Reading an antibody interface on DicC

A lysine set between two tryptophans gives this site on the DNA-binding transcriptional regulator DicC its character: a positive charge flanked by broad aromatic surfaces. The binder is an antibody Fv with a heavy chain (HC) and a light chain (LC). None of these designs has been made or assayed, so every structure and binding effect is a prediction.

Target sequence: MKKSEVLGYFGGVVKTAAALGTSKTTVSMWGEEVPWKWALLIQAVTAGALKYELHIPTVVIPGSDHNPPSNQRGIHENQA

Starting design: VH: QVQLVESGPGRVKPSQTLSLTCTVSGDSISNPRDLWNWIRQPAGKELEWIGRITAYGFTNYNPSLKSRVTISVDRSKNEFSLTLNSVTAADTAVYFCGRLNLLQGEAYWGQGTLVTVSS VL: AIQMTQSPSTLSASVGDRVTITCRASQDILYALAWYQQKPGKAPKLLIYDASKLQSGVPTRFSGSGSGTEFTLTISSLQPDDFASYYCQQILVLTTFGRGTKVEIK

Computed backbone of the complex, before any changes:
Amino acid sequence: MKKSEVLGYFGGVVKTAAALGTSKTTVSMWGEEVPWKWALLIQAVTAGALKYELHIPTVVIPGSDHNPPSNQRGIHENQA
Amino acid sequence: QVQLVESGPGRVKPSQTLSLTCTVSGDSISNPRDLWNWIRQPAGKELEWIGRITAYGFTNYNPSLKSRVTISVDRSKNEFSLTLNSVTAADTAVYFCGRLNLLQGEAYWGQGTLVTVSS
Amino acid sequence: AIQMTQSPSTLSASVGDRVTITCRASQDILYALAWYQQKPGKAPKLLIYDASKLQSGVPTRFSGSGSGTEFTLTISSLQPDDFASYYCQQILVLTTFGRGTKVEIK
């Protein structure tokens, strides 16, 4: 899992850190490859959508039972 | 310290919808690094993973159940839920809810609730 | 989907025995494997995570090893409390449980 793909998915370091509940420093210190434990969490959080063309997920949508907004095509698909 | 309790009807008629709620106490459901899971186990059989949800509504489902399963989260109530449509006798099992944290290597499961699918 | 082949399905053993349970993954899962203990009527309890890391409060007679496609849970000296079912779980791609190993008194 490439750091650049993750940053593209979430919309940069700040938004990635917010989505994963971690610090900007932690995300910034990743090398070209995301550490494998973080990669597991990111795969779970993104429903396996590592290669999607992405809009930034809204980090705070409590009580929404829906997946991310409808303008993200593949949101309903998980890699199985 | 974290406690998870499954609740819902113990009996569901065939072709109807099974609905369960997991109530979380002793900690908040709002940590985005936690994965909130449902598993089930028919009597004398193996564990089967049903699916999971994050605090922000990202879901993954077992491909064999995906067409019938919905998992949702209510952060204001500190709860998450399972809906399984079009049930049959094969869906009779003990259902467990759980919290997994992959980064810290933690897993906590509720005591389980038996759901029987019968006329 | 990643298939987990767990063996044996049933194992008869005595107190003091060394017990070995194996899980094989259908593809490379790195270290993304957990081991659980489950007693009848109870929820699963996490023993081992990341293939080999012992969960807090778990006795040191439990150990995990392996990576990639082959993994082992070892109980170095079986105790009365250890008669239970054991499951592996892969967590790399979604999640899959092994079919379990029932450890019975001989």

Numbering runs sequentially along each chain. Binder residues are marked HC or LC, and unmarked residues belong to the target.

At the start, LC Asp50 forms a salt bridge with Lys37, and LC Tyr31 and LC Ala32 rest against Trp36. HC Leu102 and HC Leu103 cover Lys37, Trp38, Leu40 and Leu41, while HC Arg33 hydrogen-bonds to the Gly21 backbone. This design is the current lead until another outranks it.

Say we put HC Pro32→Gly/HC Tyr56→Phe/LC Tyr31→Leu into the binder. Is the prediction a gain, a loss or no real change in binding? No real change. Glycine gives up the proline's packing on Leu20 and Gly21, phenylalanine settles against Ala19, and leucine keeps the contact with Trp36. The pose shifts, and the losses and gains may cancel. The starting design stays.

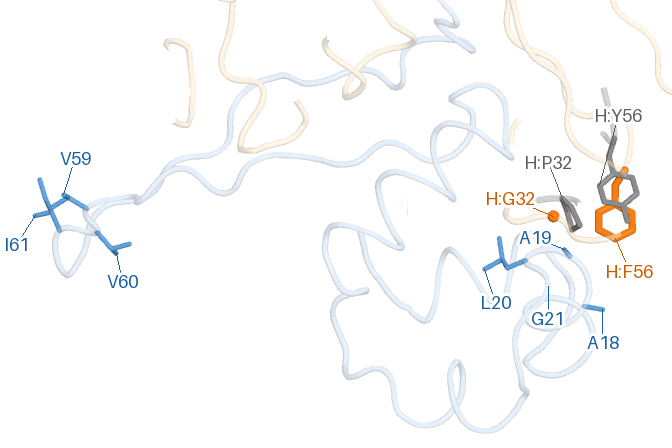
HC Pro32→Gly/HC Tyr56→Phe near Ala19, Leu20 and Gly21, with old side chains gray, new ones orange and target residues blue. Here and below, any dashes link polar atoms that lie close in one sampled model; the description keeps to bonds found in a majority of the models.

If the current lead acquires HC Asn60→Gln, which way does predicted binding move? Probably nowhere. The asparagine only grazes Gln43, Ala44, Ala47 and Gly48, and the longer amide grazes just Ala44 in a shifted pose. Neither seems to contribute much, and the substitution is dropped.

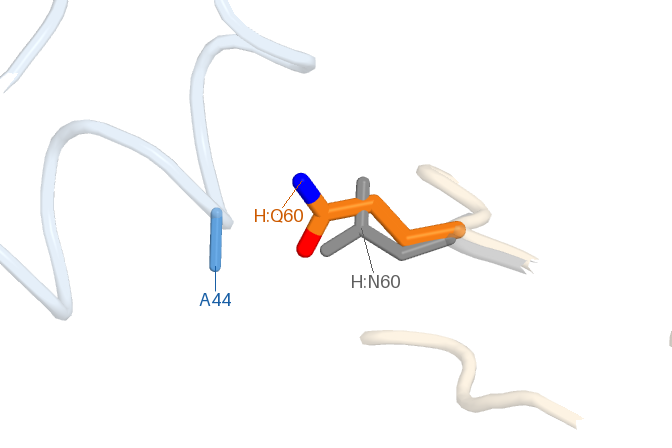
HC Asn60→Gln beside Ala44, with the old binder laid onto the new pose.

Would you expect HC Phe58→Arg to loosen the hold on the target? No, the modelled hold tightens. Phenylalanine lies against Val45, whereas arginine reaches both Val45 and Ala47. Its long stem can cover small nonpolar residues while leaving the charge in water. The pose also shifts, bringing LC Asp28 against Leu54, so the benefit may not be purely local. This design becomes the current lead.

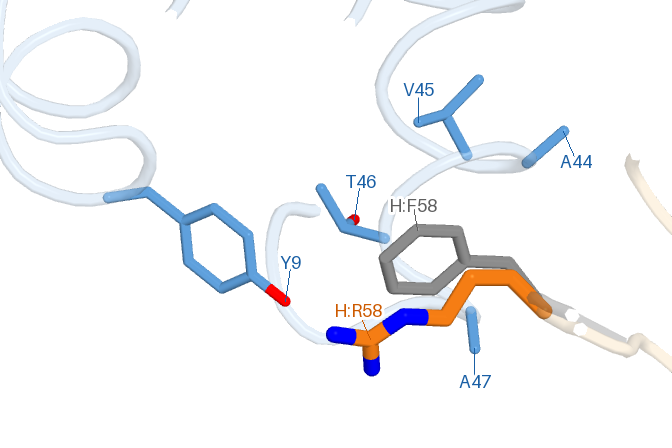
HC Phe58→Arg near Val45 and Ala47, with the old binder laid onto the new pose.

Suppose we introduce HC Arg58→Leu/HC Thr59→Ile/LC Tyr31→Met. Gain, loss or no real change? A predicted loss. The old residues touch Val45, Ala47 and Trp36, but the new design has no reliable pose from which to read contacts. Losing the helpful arginine is a plausible cause, though the three substitutions cannot be separated. None is kept.

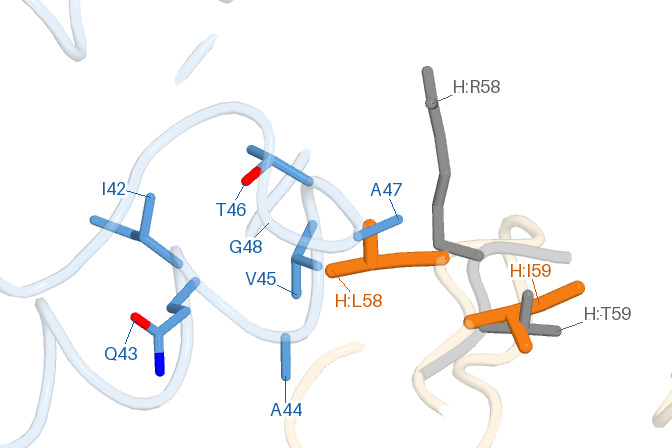
HC Arg58→Leu/HC Thr59→Ile near Val45 and Ala47, with the variant laid onto the earlier design's pose.

With LC Val93→Asn, in which direction would computed binding go? Upward, most likely. Valine has no consistent target contact, and asparagine just brushes Gln43. Elsewhere, LC Leu30 gains packing on Trp36. So light a touch at the substituted position hardly explains the improvement, but the asparagine joins the current lead.

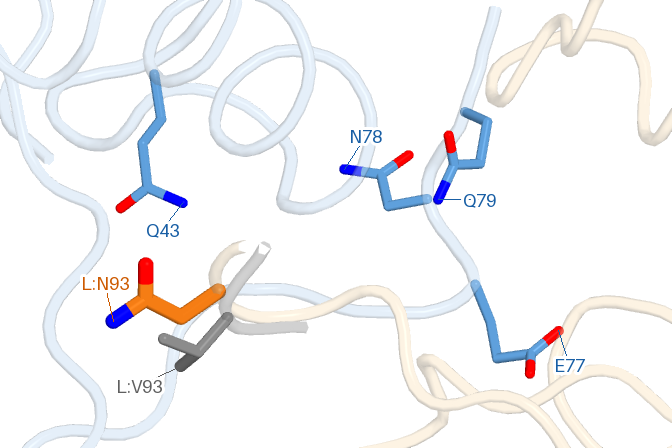
LC Val93→Asn with Gln43, Glu77, Asn78 and Gln79.

Should HC Tyr56→Phe on its own weaken the grip? No, the predicted grip is unchanged. Neither ring makes a lasting contact in this pose, so removing the hydroxyl probably costs nothing and buys nothing. The tyrosine stays.

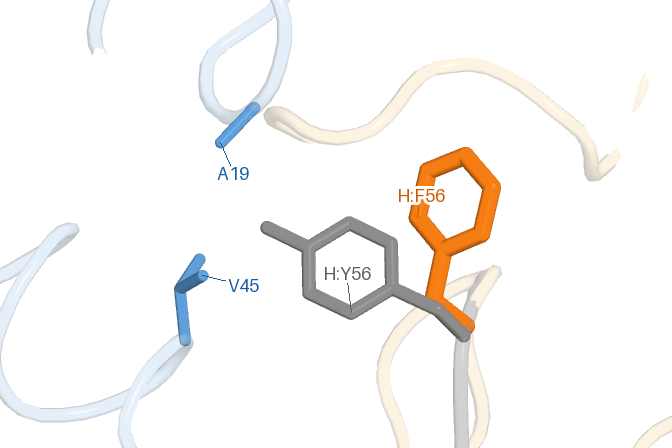
HC Tyr56→Phe with Ala19 and Val45.

Say the binder receives HC Leu102→Gln/LC Ile91→Trp/LC Asn93→His. Does it gain, lose or hold level? It suffers a large predicted loss, with no dependable pose. In the current lead, HC Leu102 covers Leu40 and makes a backbone hydrogen bond to Lys37, while LC Ile91 and LC Asn93 skim Leu40 and Gln43. A polar amide and a bulky indole together may suit the area around Leu40 poorly, but the cause is unresolved. All three are discarded.

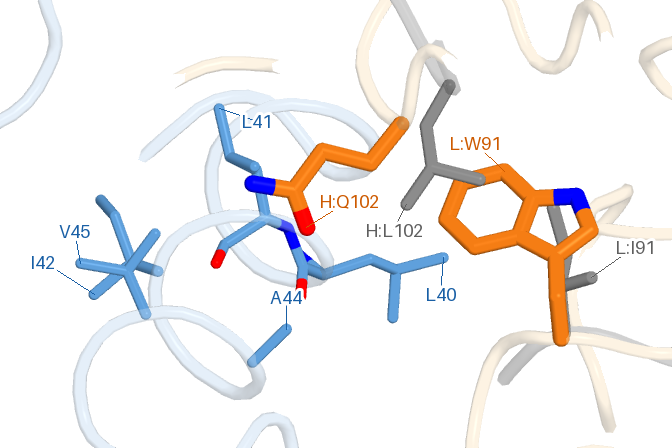
HC Leu102→Gln/LC Ile91→Trp near Leu40 and Leu41, with the variant laid onto the earlier design's pose.

Where would HC Thr59→Val/LC Leu30→Asn take predicted binding? It stays about flat. Valine brushes Ala47 as threonine does. Asparagine keeps the leucine's contact with Leu54 but loses Trp36 and His76, and LC Leu92 comes off Leu40. The contacts do not explain why these losses cost so little. The current lead stands.

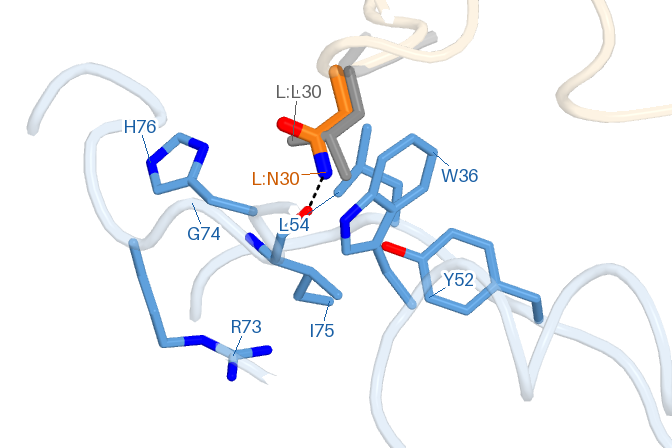
LC Leu30→Asn among Trp36, Leu54 and His76.

Would you expect LC Leu92→Tyr to loosen the hold? No, it is predicted to tighten it. Leucine already lies against Leu40 and Tyr52, with a backbone hydrogen bond to Gln43. Tyrosine retains all of this, extends to Leu54 and adds a hydrogen bond to the Tyr52 backbone. A ring tipped with a hydroxyl appears well matched to a nonpolar patch edged by accessible backbone. Elsewhere, HC Arg52 gains Ala44 and HC Arg58 leaves Val45. The tyrosine is carried forward.

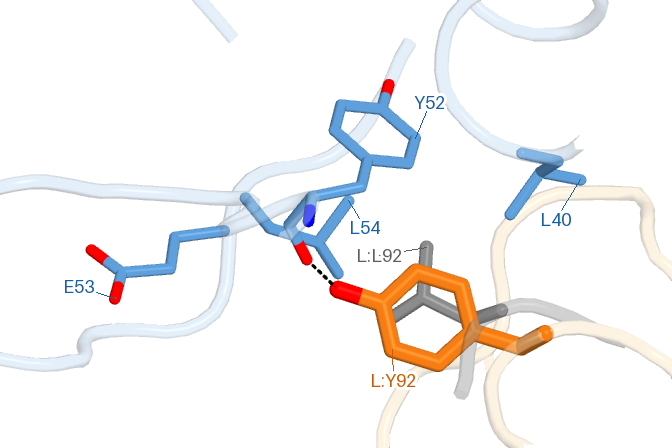
LC Leu92→Tyr with Leu40, Tyr52 and Leu54.

Say we build in LC Ile91→Phe. Gain, loss or no real change? No real change is predicted. The ring packs against Leu40, which isoleucine only skims. HC Leu102 and LC Tyr92 already cover that residue, so a further partner may add little. Isoleucine remains.

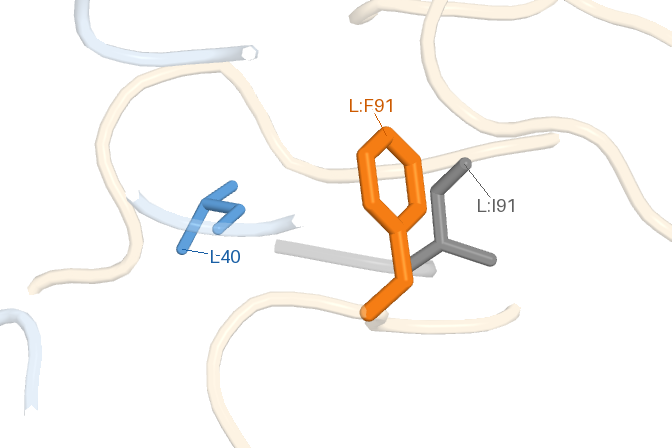
LC Ile91→Phe beside Leu40.

If the current lead takes on HC Arg33→Met/LC Leu30→Thr/LC Tyr92→Asn, which way does modelled binding move? Sharply downward, and the pose is different. Methionine lies along Lys37, Trp38 and Leu41 but lacks the arginine's hydrogen bonds to the Leu20 and Gly21 backbone. Threonine loses the leucine's contacts with Trp36, Tyr52 and Leu54, and asparagine keeps only the backbone bond to Gln43. Weakening both ends of the interface at once probably explains the fall, and the design is set aside.

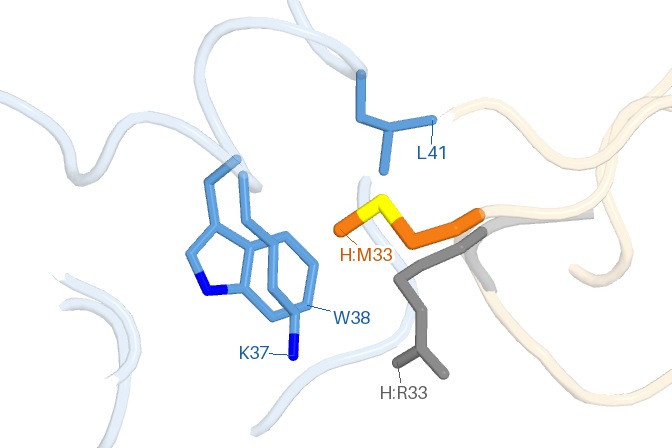
HC Arg33→Met near Lys37, Trp38 and Leu41, with the old binder laid onto the new pose.

Would HC Arg33→Gln/HC Leu102→Ile slacken the binder's hold? No, the computed hold is firmer. Glutamine gives up Trp38 but keeps Leu41 and both backbone partners, Leu20 and Gly21, which suggests that hydrogen bonding here needs no charge. Isoleucine preserves the leucine's contacts and adds packing on Lys37. Farther off, LC Asp28 gains a salt bridge with Arg73, HC Arg58 returns to Val45 and LC Leu30 meets His76. The pair shares the credit and enters the current lead.

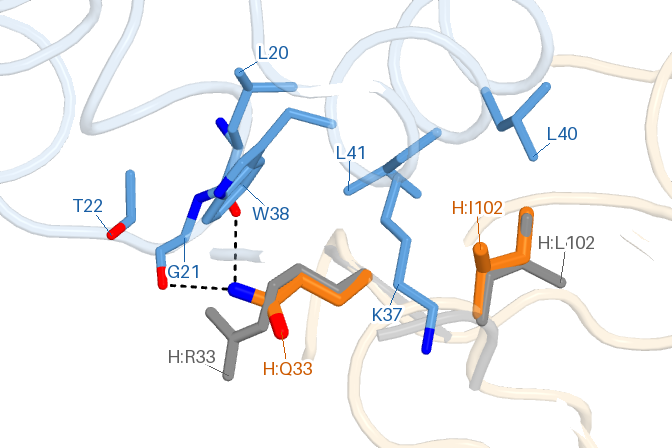
HC Arg33→Gln/HC Leu102→Ile with Leu20, Gly21, Lys37 and Leu40, the old binder laid onto the new pose.

Suppose we make HC Thr54→Val. Is that a gain, a loss or neither? Neither, by prediction. These similarly shaped side chains both rest on Val45, so the hydroxyl seems dispensable. HC Arg58 slips off Val45 and LC Leu30 off His76 without evident cost. Threonine stays.

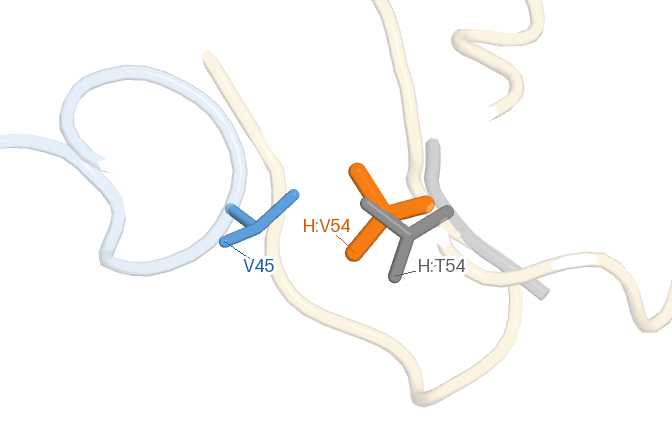
HC Thr54→Val against Val45.

Given LC Asp28→Thr/LC Tyr49→Met/LC Asp50→Gly, where does predicted binding head? Downward, most likely. Threonine still touches Leu54 but cannot form the salt bridge with Arg73. Glycine loses the salt bridge with Lys37 and the packing on it and Trp36, while LC position 49 has no stable contact either way. The backbone bonds from HC Ile102 and HC Leu103 to Lys37 also disappear. Removing two acids that face basic residues is the likeliest cause, and the current lead keeps both.

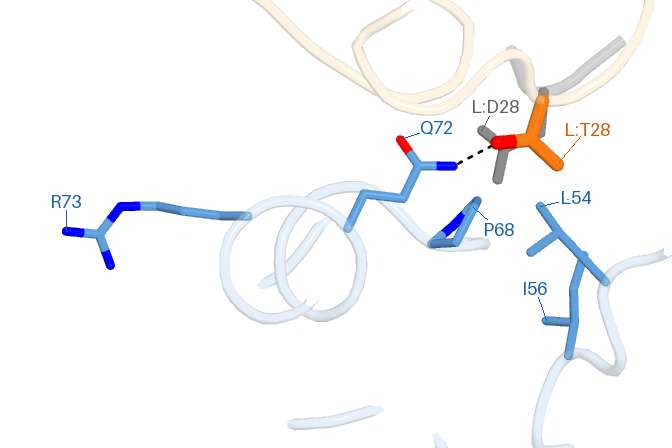
LC Asp28→Thr with Leu54 and Arg73.

Would you expect HC Gly105→Phe/LC Asp28→Gln/LC Ile91→Arg to loosen the hold? Yes, it loosens in the model. Phenylalanine reaches Lys37 where glycine has no regular contact, but HC Ile102 loses its backbone bond to that lysine. Glutamine keeps Leu54 without the Arg73 salt bridge, and arginine merely grazes Leu40, as isoleucine does. Crowding at Lys37, the missing acid or the added positive charge could each contribute. Nothing is carried forward.

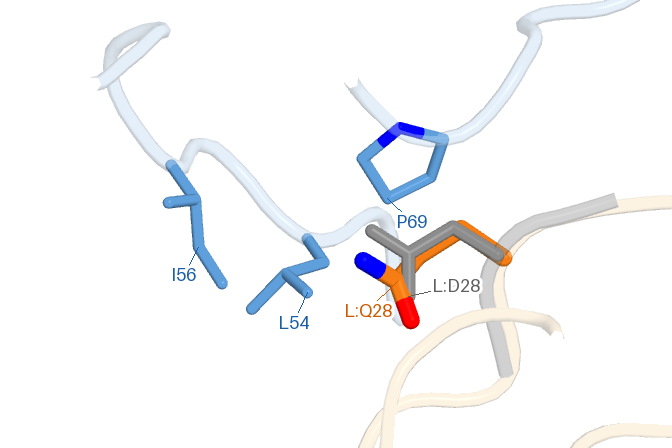
LC Asp28→Gln near Leu54, with the old binder laid onto the new pose.

Say we introduce LC Leu30→Asn alone. Gain, loss or no real change? No real change in predicted binding. Leucine lies against Trp36, Tyr52, Leu54 and His76. Asparagine keeps Leu54, touches Arg73 and hydrogen-bonds to Tyr52 and the Gly74 backbone, while LC Tyr92 loses Leu40. Polar contacts apparently can stand in for nonpolar ones here, without surpassing them. Leucine is retained.

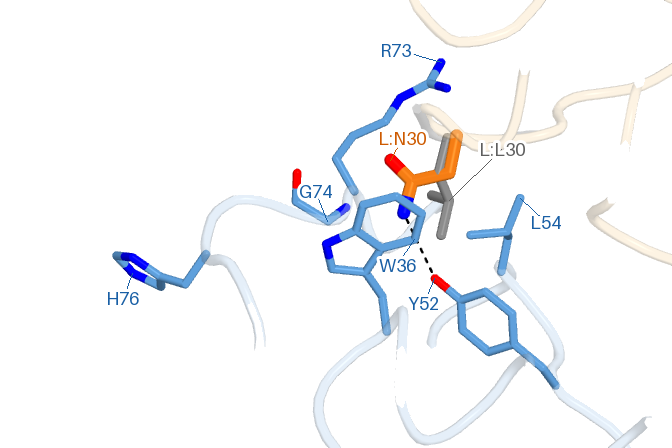
LC Leu30→Asn among Trp36, Tyr52, Leu54, Arg73 and Gly74.

Were the current lead to acquire HC Thr54→Val/LC Tyr31→Lys, which way would computed binding go? Probably neither way. Valine again rests on Val45. Lysine loses the tyrosine's contact with His76 but still lies against Trp36, presumably through its hydrocarbon stem, so an aromatic ring seems optional there. Neither substitution is adopted.

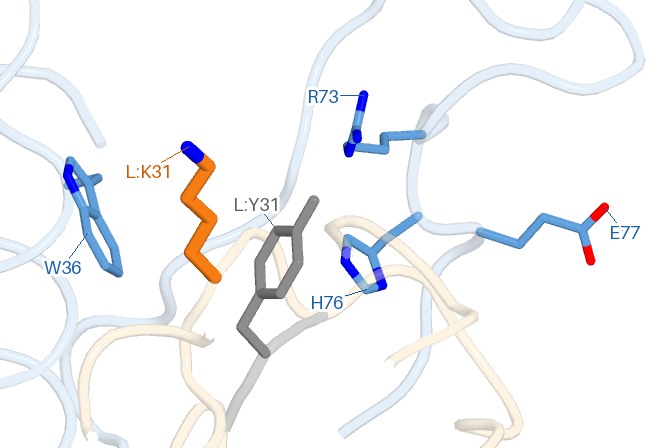
LC Tyr31→Lys with Trp36 and His76.

Should HC Asn60→Ser/HC Leu100→Phe/LC Asn93→Ile weaken the grip? No, the predicted grip strengthens. Serine brushes Ala44 and Ala47 much as asparagine does, HC position 100 has no persistent target contact before or after, and isoleucine likewise only brushes Gln43. Elsewhere, LC Ala32 gains Leu40 and HC Arg58 leaves Val45. The contacts offer little explanation, although an indirect effect on loop shape is possible. All three pass into the current lead.

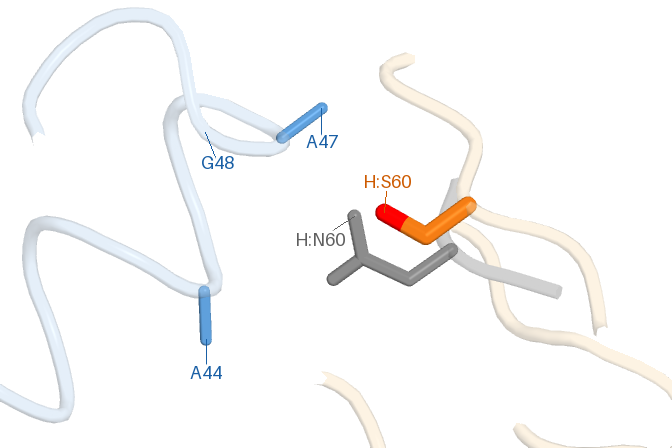
HC Asn60→Ser with Ala44, Ala47 and Gly48.

That design is the best overall, with a confidently modelled interface and far better predicted binding than the start. It carries HC Arg33→Gln/HC Phe58→Arg/HC Asn60→Ser/HC Leu100→Phe/HC Leu102→Ile/LC Leu92→Tyr/LC Val93→Ile.

Final design: VH: QVQLVESGPGRVKPSQTLSLTCTVSGDSISNPQDLWNWIRQPAGKELEWIGRITAYGRTSYNPSLKSRVTISVDRSKNEFSLTLNSVTAADTAVYFCGRFNILQGEAYWGQGTLVTVSS VL: AIQMTQSPSTLSASVGDRVTITCRASQDILYALAWYQQKPGKAPKLLIYDASKLQSGVPTRFSGSGSGTEFTLTISSLQPDDFASYYCQQIYILTTFGRGTKVEIK

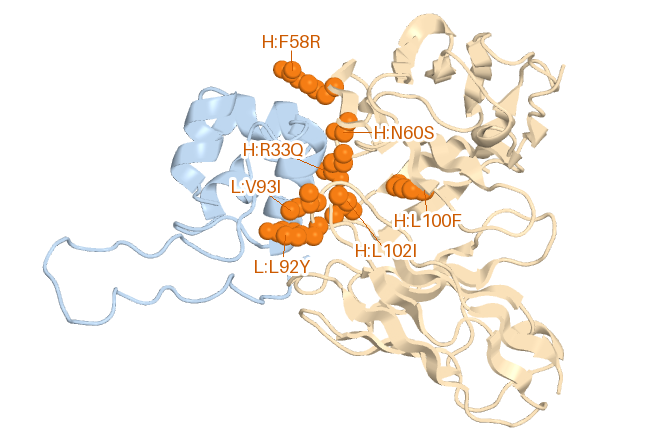
The whole final complex, with the target pale blue, the binder pale orange and side chains that differ from the start as orange spheres.

What does DicC want from a binder? The predictions favor branched nonpolar side chains at HC 102 and HC 103, covering Lys37, Trp38, Leu40 and Leu41 while their backbone hydrogen-bonds to Lys37. They favor tyrosine at LC 92, spanning Leu40, Tyr52 and Leu54 and bonding to the target's backbone. Aspartates at LC 50 and LC 28 complement Lys37 and Arg73, and a hydrogen-bond donor such as glutamine at HC 33 suits the backbone of Leu20 and Gly21. Arginine is preferred to phenylalanine at HC 58, though its contacts come and go.

There is more freedom at LC 30, LC 31, HC 54 and HC 56, and extra bulk at LC 91 brings no predicted benefit. The changes to avoid, all judged from combined substitutions, are removing the aspartates, making HC 102 polar while enlarging LC 91, crowding Lys37, and giving up the HC 33 hydrogen bonds together with the LC 92 ring.